Side-chain swaps in a minibinder against ribosomal protein bS20

The site on small ribosomal subunit protein bS20 from Thermodesulfobacteriota poses a problem of mixed chemistry. Its helices carry many lysines and arginines alongside exposed aliphatic side chains and a glutamate, so a binder has to accommodate charged and nonpolar groups at close quarters.

Target sequence: MAYHKSALKRARQSKERRMRNMSSKSMAKTAVKAVVAAVEENKAPEAGEALKKAVSVLQKIAGKKVIHRKKASRKISRLTRRVNKLDSAKAAPAA

Starting design, 85 residues: GDDDDEEEEEIKRAILREFAREIRISRRAIRALGGGNDREANRLFDQAEVVADALEDGFIDAEEGALYLARFKRRIARLFKKLNQ

Predicted structure:
């Protein structure tokens, strides 16, 4: 079935919903990109601050059911482990 | 659309495989030079793994991932030269 007016209307409505969900996911991407950039520059304090923002955003969008809470928790855990590893190397230069 | 997503997903997987390969080979090579506890080497590996995780999770796209992969290769090559001096 090539084209029906009702199918085209439903596709438009589905696109609008996807765009709103993409906005929430875009905020998550922006926050995590800040973590990645700080880690890539070996800026441990900045990475820690960016991590706090990324965790807040991921938890918020999981609470809005934009992503599953288990996926959000896994992403948070992976980021936290990596940033803490960077902080630990900086925080214990004498050891 | 959907076709673009599948093409980018395939490119993403190729970049992820290359990240894993480069990290594995570079770690072995640095260990062979006696640099298994080298601070800069471990930092570069940790940075590469953060990028790979972010790419796998969809926080960065394949183009960004490729740029970070190229940067990792340059930094690790510079470290190899330093350790061989």
């Amino acid at each position: 079935m090539a084209y029906h007016k009702s199918a085209l209307k439903r596709a438009r409505q589905s696109k609008e919903r996807r765009m709103r969900n993409m906005s929430s996911k875009s905020m998550a991407k922006t926050a995590v990109k800040a973590v990645v950039a700080a880690v890539e520059e070996n800026k441990a304090p900045e990475a820690g601050e960016a991590l706090k923002k990324a965790v807040s955003v991921l938890q918020k969008i999981a609470g809005k059911k934009v992503i599953h809470r288990k996926k959000a928790s896994r992403k948070i855990s992976r980021l936290t482990r990596r940033v803490n590893k960077l902080d630990s190397a900086k925080a214990a230069p004498a050891a | 659309g959907d076709d673009d997503d599948e093409e980018e997903e395939e490119i993403k997987r190729a970049i992820l495989r290359e990240f894993a390969r480069e990290i594995r080979i570079s770690r072995r090579a640095i260990r062979a030079l006696g640099g298994g506890n080298d601070r800069e080497a471990n930092r570069l590996f940790d940075q590469a793994e953060v990028v790979a995780d972010a790419l796998e999770d969809g926080f960065i796209d394949a183009e960004e991932g490729a740029l970070y992969l190229a940067r990792f290769k340059r930094r690790i090559a510079r470290l190899f030269k330093k350790l061989n001096q």

All structures here are computed, and every binding outcome is a judgment drawn from those models, with nothing measured. The starting design meets the target with its second and third helices and the loop between them. Each step swaps binder residues in the baseline, the best design up to that point.

Step 1, R43K+V50A+D53N, is predicted to impair binding severely. The variant has no reliable docked position, so only the old contacts offer clues. In the binder's second helix, R43 lies against target N42, V50 covers target V36, V39 and R82, and D53 forms salt bridges with target R78 and R82. Lost bulk at 50 and lost charge at 53 are both plausible causes.

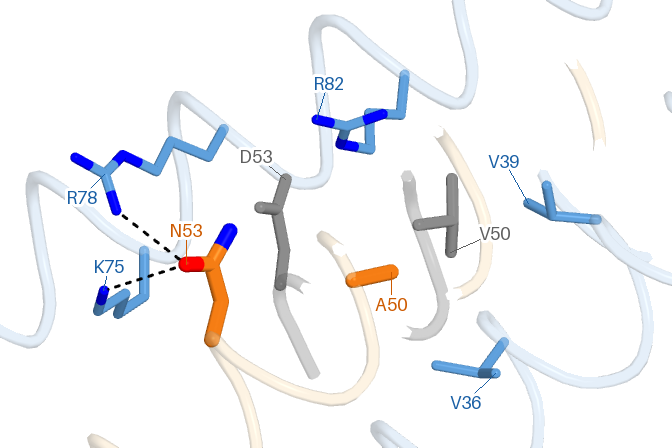
V50A and D53N near target V36, V39, R78 and R82, with old side chains gray, new ones orange and target residues blue. Each close-up shows one of several predicted models, with close polar atoms joined by dashes; the text counts only contacts that most of the models share.

In step 2, A54L alone gives a far poorer predicted binder, again without a dependable model of the complex. Binder A54, in the second helix, only grazes target V36. The gap there is probably too shallow for leucine.

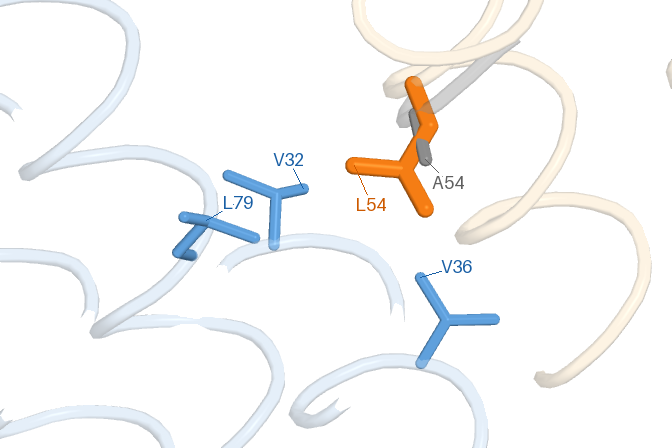
A54L near target V32, V36 and L79.

Step 3 combines R43Y+E64A+R71K, and the predicted effect is strongly negative. In the baseline's third helix, E64 pairs with target K33 and R71 with target E40. Alanine cannot keep the former bridge, lysine may alter the latter, and tyrosine puts a large ring beside target N42. With no trustworthy placement, these possibilities cannot be separated.

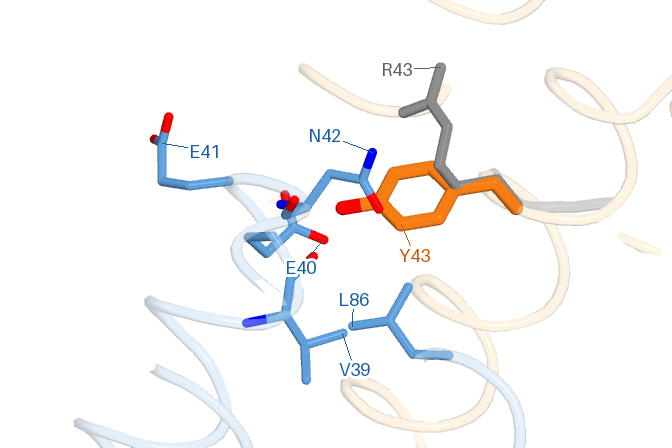
R43Y, laid onto the earlier design's pose, near target V39, E40, N42 and L86.

With R43F+D57E+F59I in step 4, predicted binding is greatly reduced. The binding mode becomes uncertain. Binder D57 had bridged target K75 and R78, and loop residue F59 had rested on target V32, L58 and K75. A longer acid, a reshaped loop contact or the ring at 43 could each be responsible.

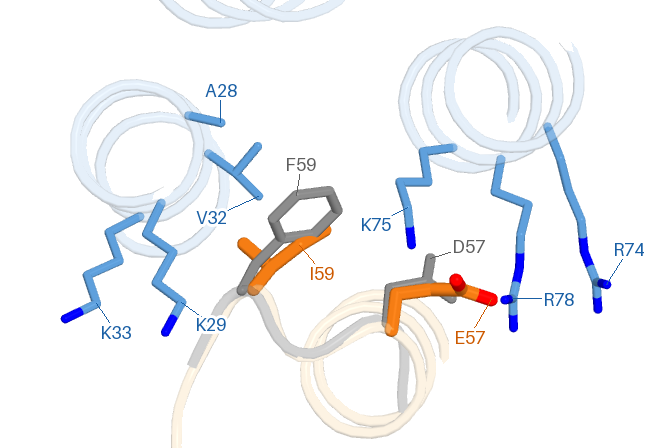
F59I and D57E, laid onto the earlier design's pose, near target V32, K75 and R78.

Step 5, R43H, is predicted to improve binding. Where arginine simply leaned on target N42, histidine hydrogen-bonds to it and also touches target L86. Binder Q47 gains a hydrogen bond to N42 too, although binder V50 loses target V36 and binder D57 loses its bridge to target K75. A compact polar ring appears to suit this spot, and it takes a positive charge away from a basic target. R43H enters the baseline.

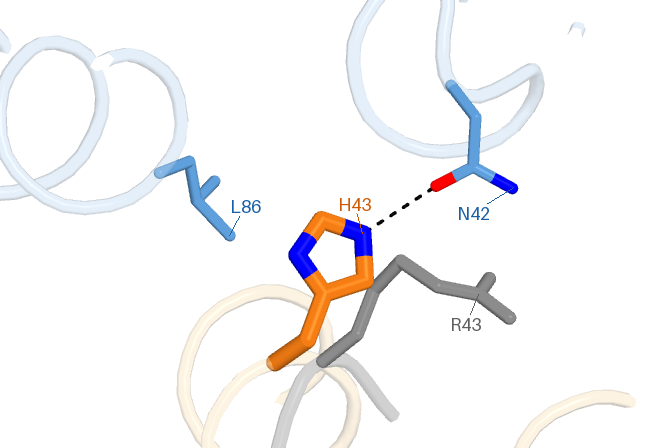
R43H with target N42 and L86.

D46K+E56K+R71T, in step 6, is predicted to be highly deleterious. No credible complex emerges. Binder D46 had paired with target K85, and binder E56 sat at the fringe of target R78, so both new lysines would face positive charges. Threonine also cannot replace the bridge from binder R71 to target E40. Poorer charge matching is the likely explanation.

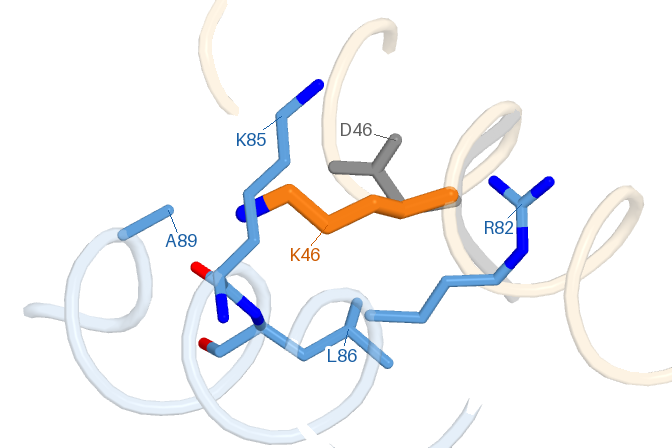
D46K, laid onto the earlier design's pose, near target R82, K85 and L86.

Step 7 makes R39Q+A54V+I60V and yields a much poorer predicted binder. Binder V54 sits more fully against target V32 and V36 than alanine did, but Q39 lacks the arginine's hydrogen bond to the backbone of target A89. Loop position 60 only brushes target K33 either way. Binder H43 and D46 both lose target L86, and Q47 loses its bond to target N42. As with leucine, extra bulk at 54 may push the helix out of place, though valine is not tested alone.

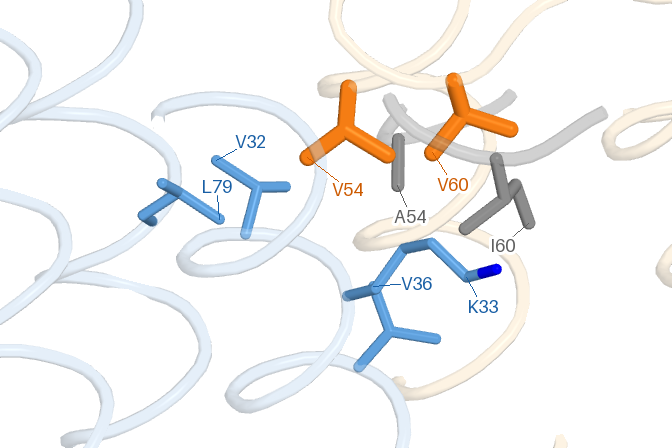
A54V and I60V near target V32, K33 and V36.

For step 8, Q47M+D53R+Y68W, the predicted effect is large and negative. The model cannot settle on a position for the binder. Arginine at 53 would confront target R78 and R82, the aspartate's former partners. Methionine gives up the hydrogen bonds of binder Q47 to target N42 and the V39 backbone, and tryptophan enlarges a third-helix ring already lying on target V36 and E40. Repulsion at 53 is an obvious suspect, but unproven.

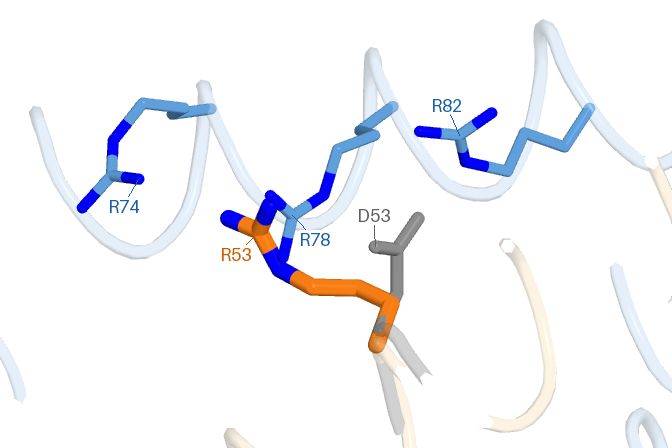
D53R, laid onto the earlier design's pose, near target R74, R78 and R82.

In step 9, with D46I+F59D+D61N, predicted binding is improved. Binder I46 gives up the salt bridge to target K85 and lies against target R82, K85 and L86, presumably using the hydrocarbon stems of the basic residues. Binder D59 makes the opposite trade, shedding much of the phenylalanine's nonpolar contact while keeping target V32 and gaining a bridge to target K75. Loop position 61 has no lasting contact before or after, and binder V50 regains target V36. The credit cannot be divided, and all three swaps are carried forward.

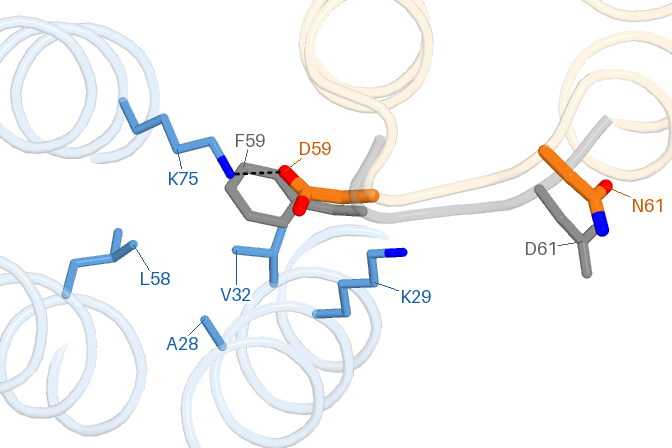
F59D and D61N, with target A28, K29, V32, L58 and K75.

Step 10, V50A+E56D+N84R, gives a poorer predicted binder. Binder A50 still reaches target R82 but no longer V36 or V39, and binder Q47 loses its bond to the V39 backbone. Binder D56 bridges target R74 as well as R78, while position 84 stays clear of the target. The thinner nonpolar contact at 50 seems the likeliest cost.

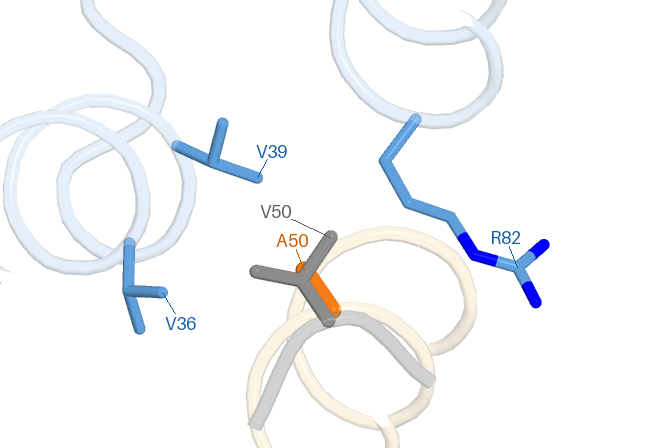
V50A with target V36, V39 and R82.

Step 11, E63M, is predicted to be neutral. Neither side chain at this third-helix position engages the target steadily, which fits the outcome. The baseline keeps glutamate.

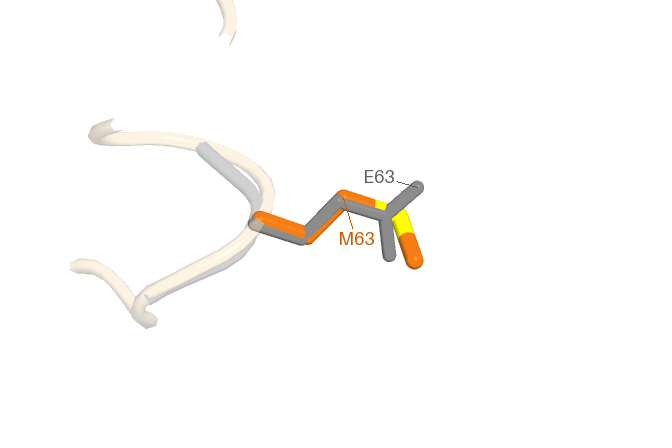
E63M, with no target residue close enough to be drawn.

After E56D alone in step 12, predicted binding is essentially unchanged, and the swap is not kept. The shorter acid loses the bridge to target R78 in this model, so that bridge appears dispensable, perhaps because binder D53 and D57 serve the same arginine. This also makes E56D an unlikely cause of the decline in step 10.

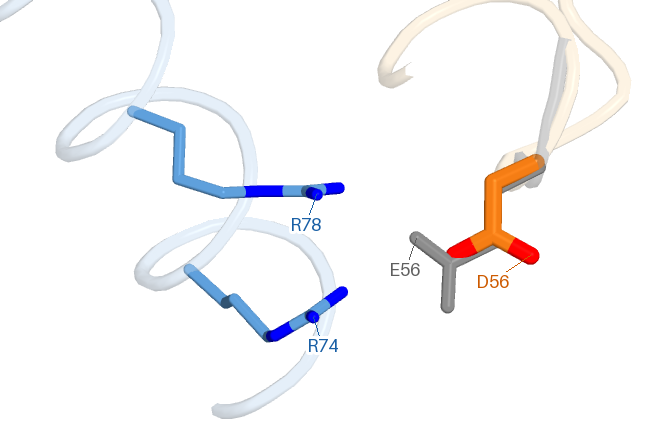
E56D near target R74 and R78.

Step 13 introduces E64Q, and the predicted effect is negligible. Glutamine drops the salt bridge to target K33 and forms nothing stable in its place. An exposed ion pair may be worth little against competing water. Binder E64 stays.

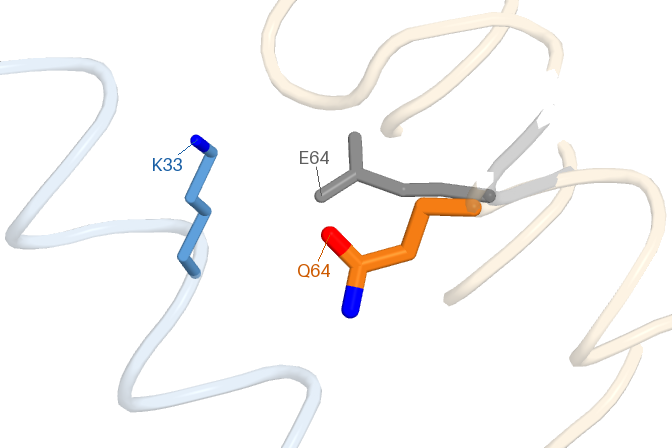
E64Q near target K33.

V50A+V51A+E56D, in step 14, is predicted to impair binding. Binder A50 again loses target V36 and V39, while A51 leaves target E40 and only skims V36. Binder D56 bridges target R74 and R78 without offsetting the loss. Since E56D alone is neutral, the result points to the trimmed valines, with V50A the swap shared with step 10.

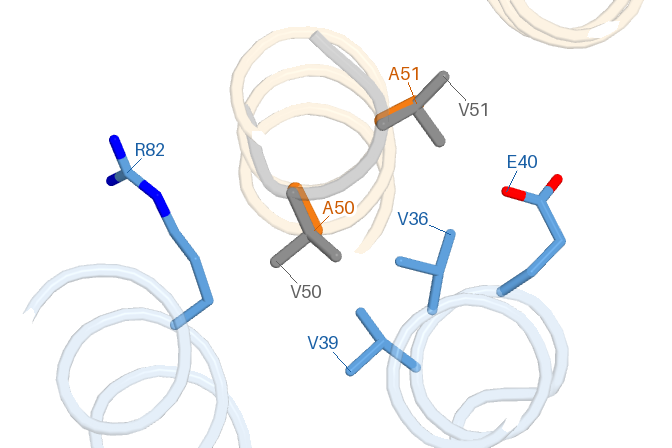
V50A and V51A with target V36, V39, E40 and R82.

Step 15 brings E56Q+D59E+Y68F, and predicted binding is reduced. Binder Q56 loses target R78, and binder D57 shifts its bridge from that arginine to target K75. Binder E59 keeps target V32 and K75 and adds K29, while F68 covers target V36 and E40 as tyrosine did. Weaker charge pairing around R78 may matter, but the contacts do not single out a cause.

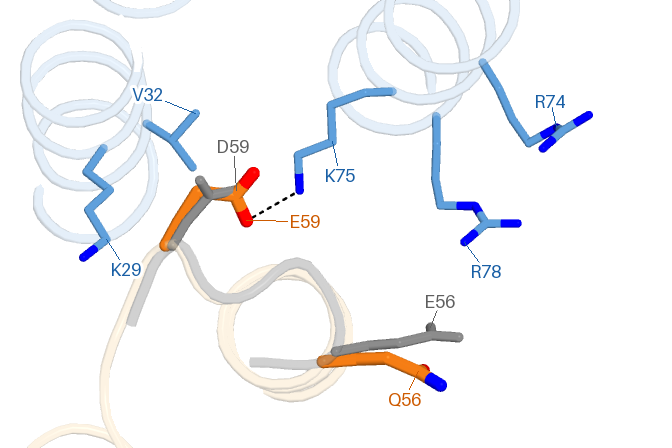
D59E and E56Q with target K29, V32, R74, K75 and R78.

In step 16, Q47E+E49R+E56Q is predicted to be deleterious. Binder E47 puts a negative charge beside target E40 and loses the hydrogen bond to the V39 backbone. Binder R49 replaces a salt bridge to target R82 with a close approach of positive charges, and Q56 holds target R78 by a hydrogen bond only. Like-charge repulsion at 47 and 49 is a reasonable explanation.

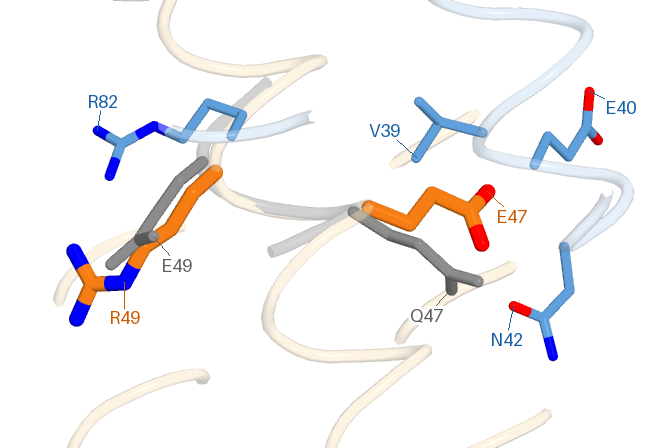
Q47E and E49R with target V39, E40, N42 and R82.

Step 17, D5A+Q47V+R74A, produces a better predicted binder. Binder V47 stays against target V39 and E40 without the glutamine's hydrogen bond. Binder H43 gives up its bond to target N42 and its contact with L86, and now bonds to the backbone of target V39 and E40. Binder E49 gains a bridge to target K85. Binder positions 5 and 74, in the first and third helices, have no persistent target contact, so Q47V is the most direct candidate, although indirect effects remain possible. All three swaps join the baseline.

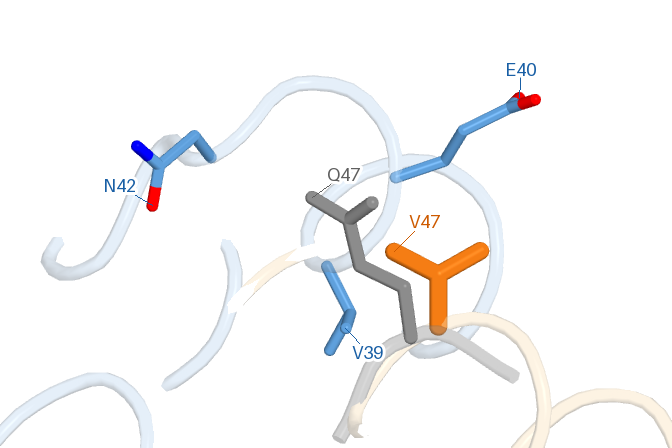
Q47V with target V39, E40 and N42.

With H43L+D53S+E56W in step 18, predicted binding is sharply reduced. Binder L43 cannot make the histidine's hydrogen bonds and lies instead against target A89 and K90. Binder S53 keeps only a hydrogen bond to target R82 in place of its bridges to R78 and R82, and W56 abandons target R74 and R78. The combined loss of polar anchors probably explains the drop.

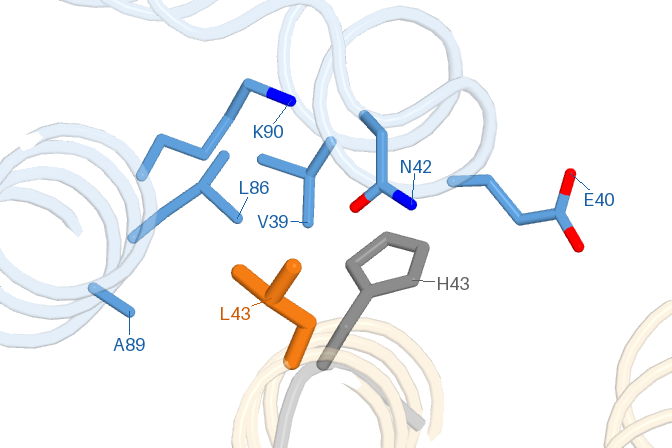
H43L with target V39, E40, N42, L86, A89 and K90.

The best design is the one from step 17, carrying D5A+R43H+D46I+Q47V+F59D+D61N+R74A. It is a far better predicted binder than the start, and its interface is modelled with confidence.

Final design: GDDDAEEEEEIKRAILREFAREIRISRRAIRALGGGNDREANHLFIVAEVVADALEDGDINAEEGALYLARFKARIARLFKKLNQ

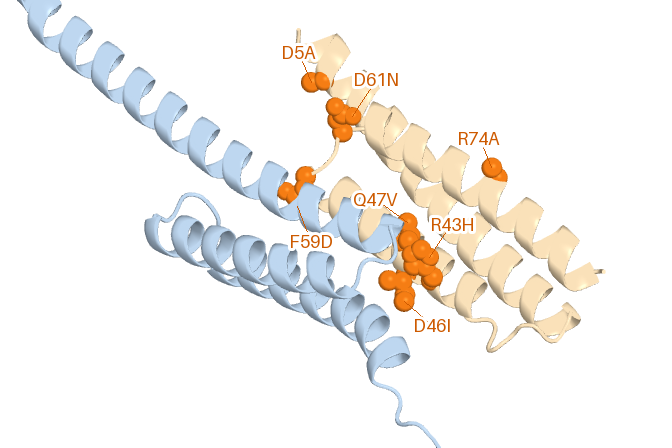
The final complex, with the target pale blue, the binder pale orange and side chains that differ from the start as orange spheres.

The predictions favor a binder whose second helix presents a compact nonpolar patch with acids alongside. The patch uses valine at 50 over target V36 and V39, valine at 47 against target V39 and E40, and isoleucine at 46 on target R82 and K85. Alanine is favored at 54, and histidine at 43, where it can hydrogen-bond near target V39 to N42. Acids at binder 49, 53, 57 and 59 meet target R74, K75, R78, R82 and K85, and every variant lacking D53 is a much poorer predicted binder, though always with other swaps present. Binder Y68 and R71 complete the contact around target V36 and E40, while position 63, the acid's length at 56 and the charge at 64 appear to matter little. The predictions argue against enlarging position 54, shrinking position 50, placing positive charges opposite the target's basic residues, and putting an acid beside target E40.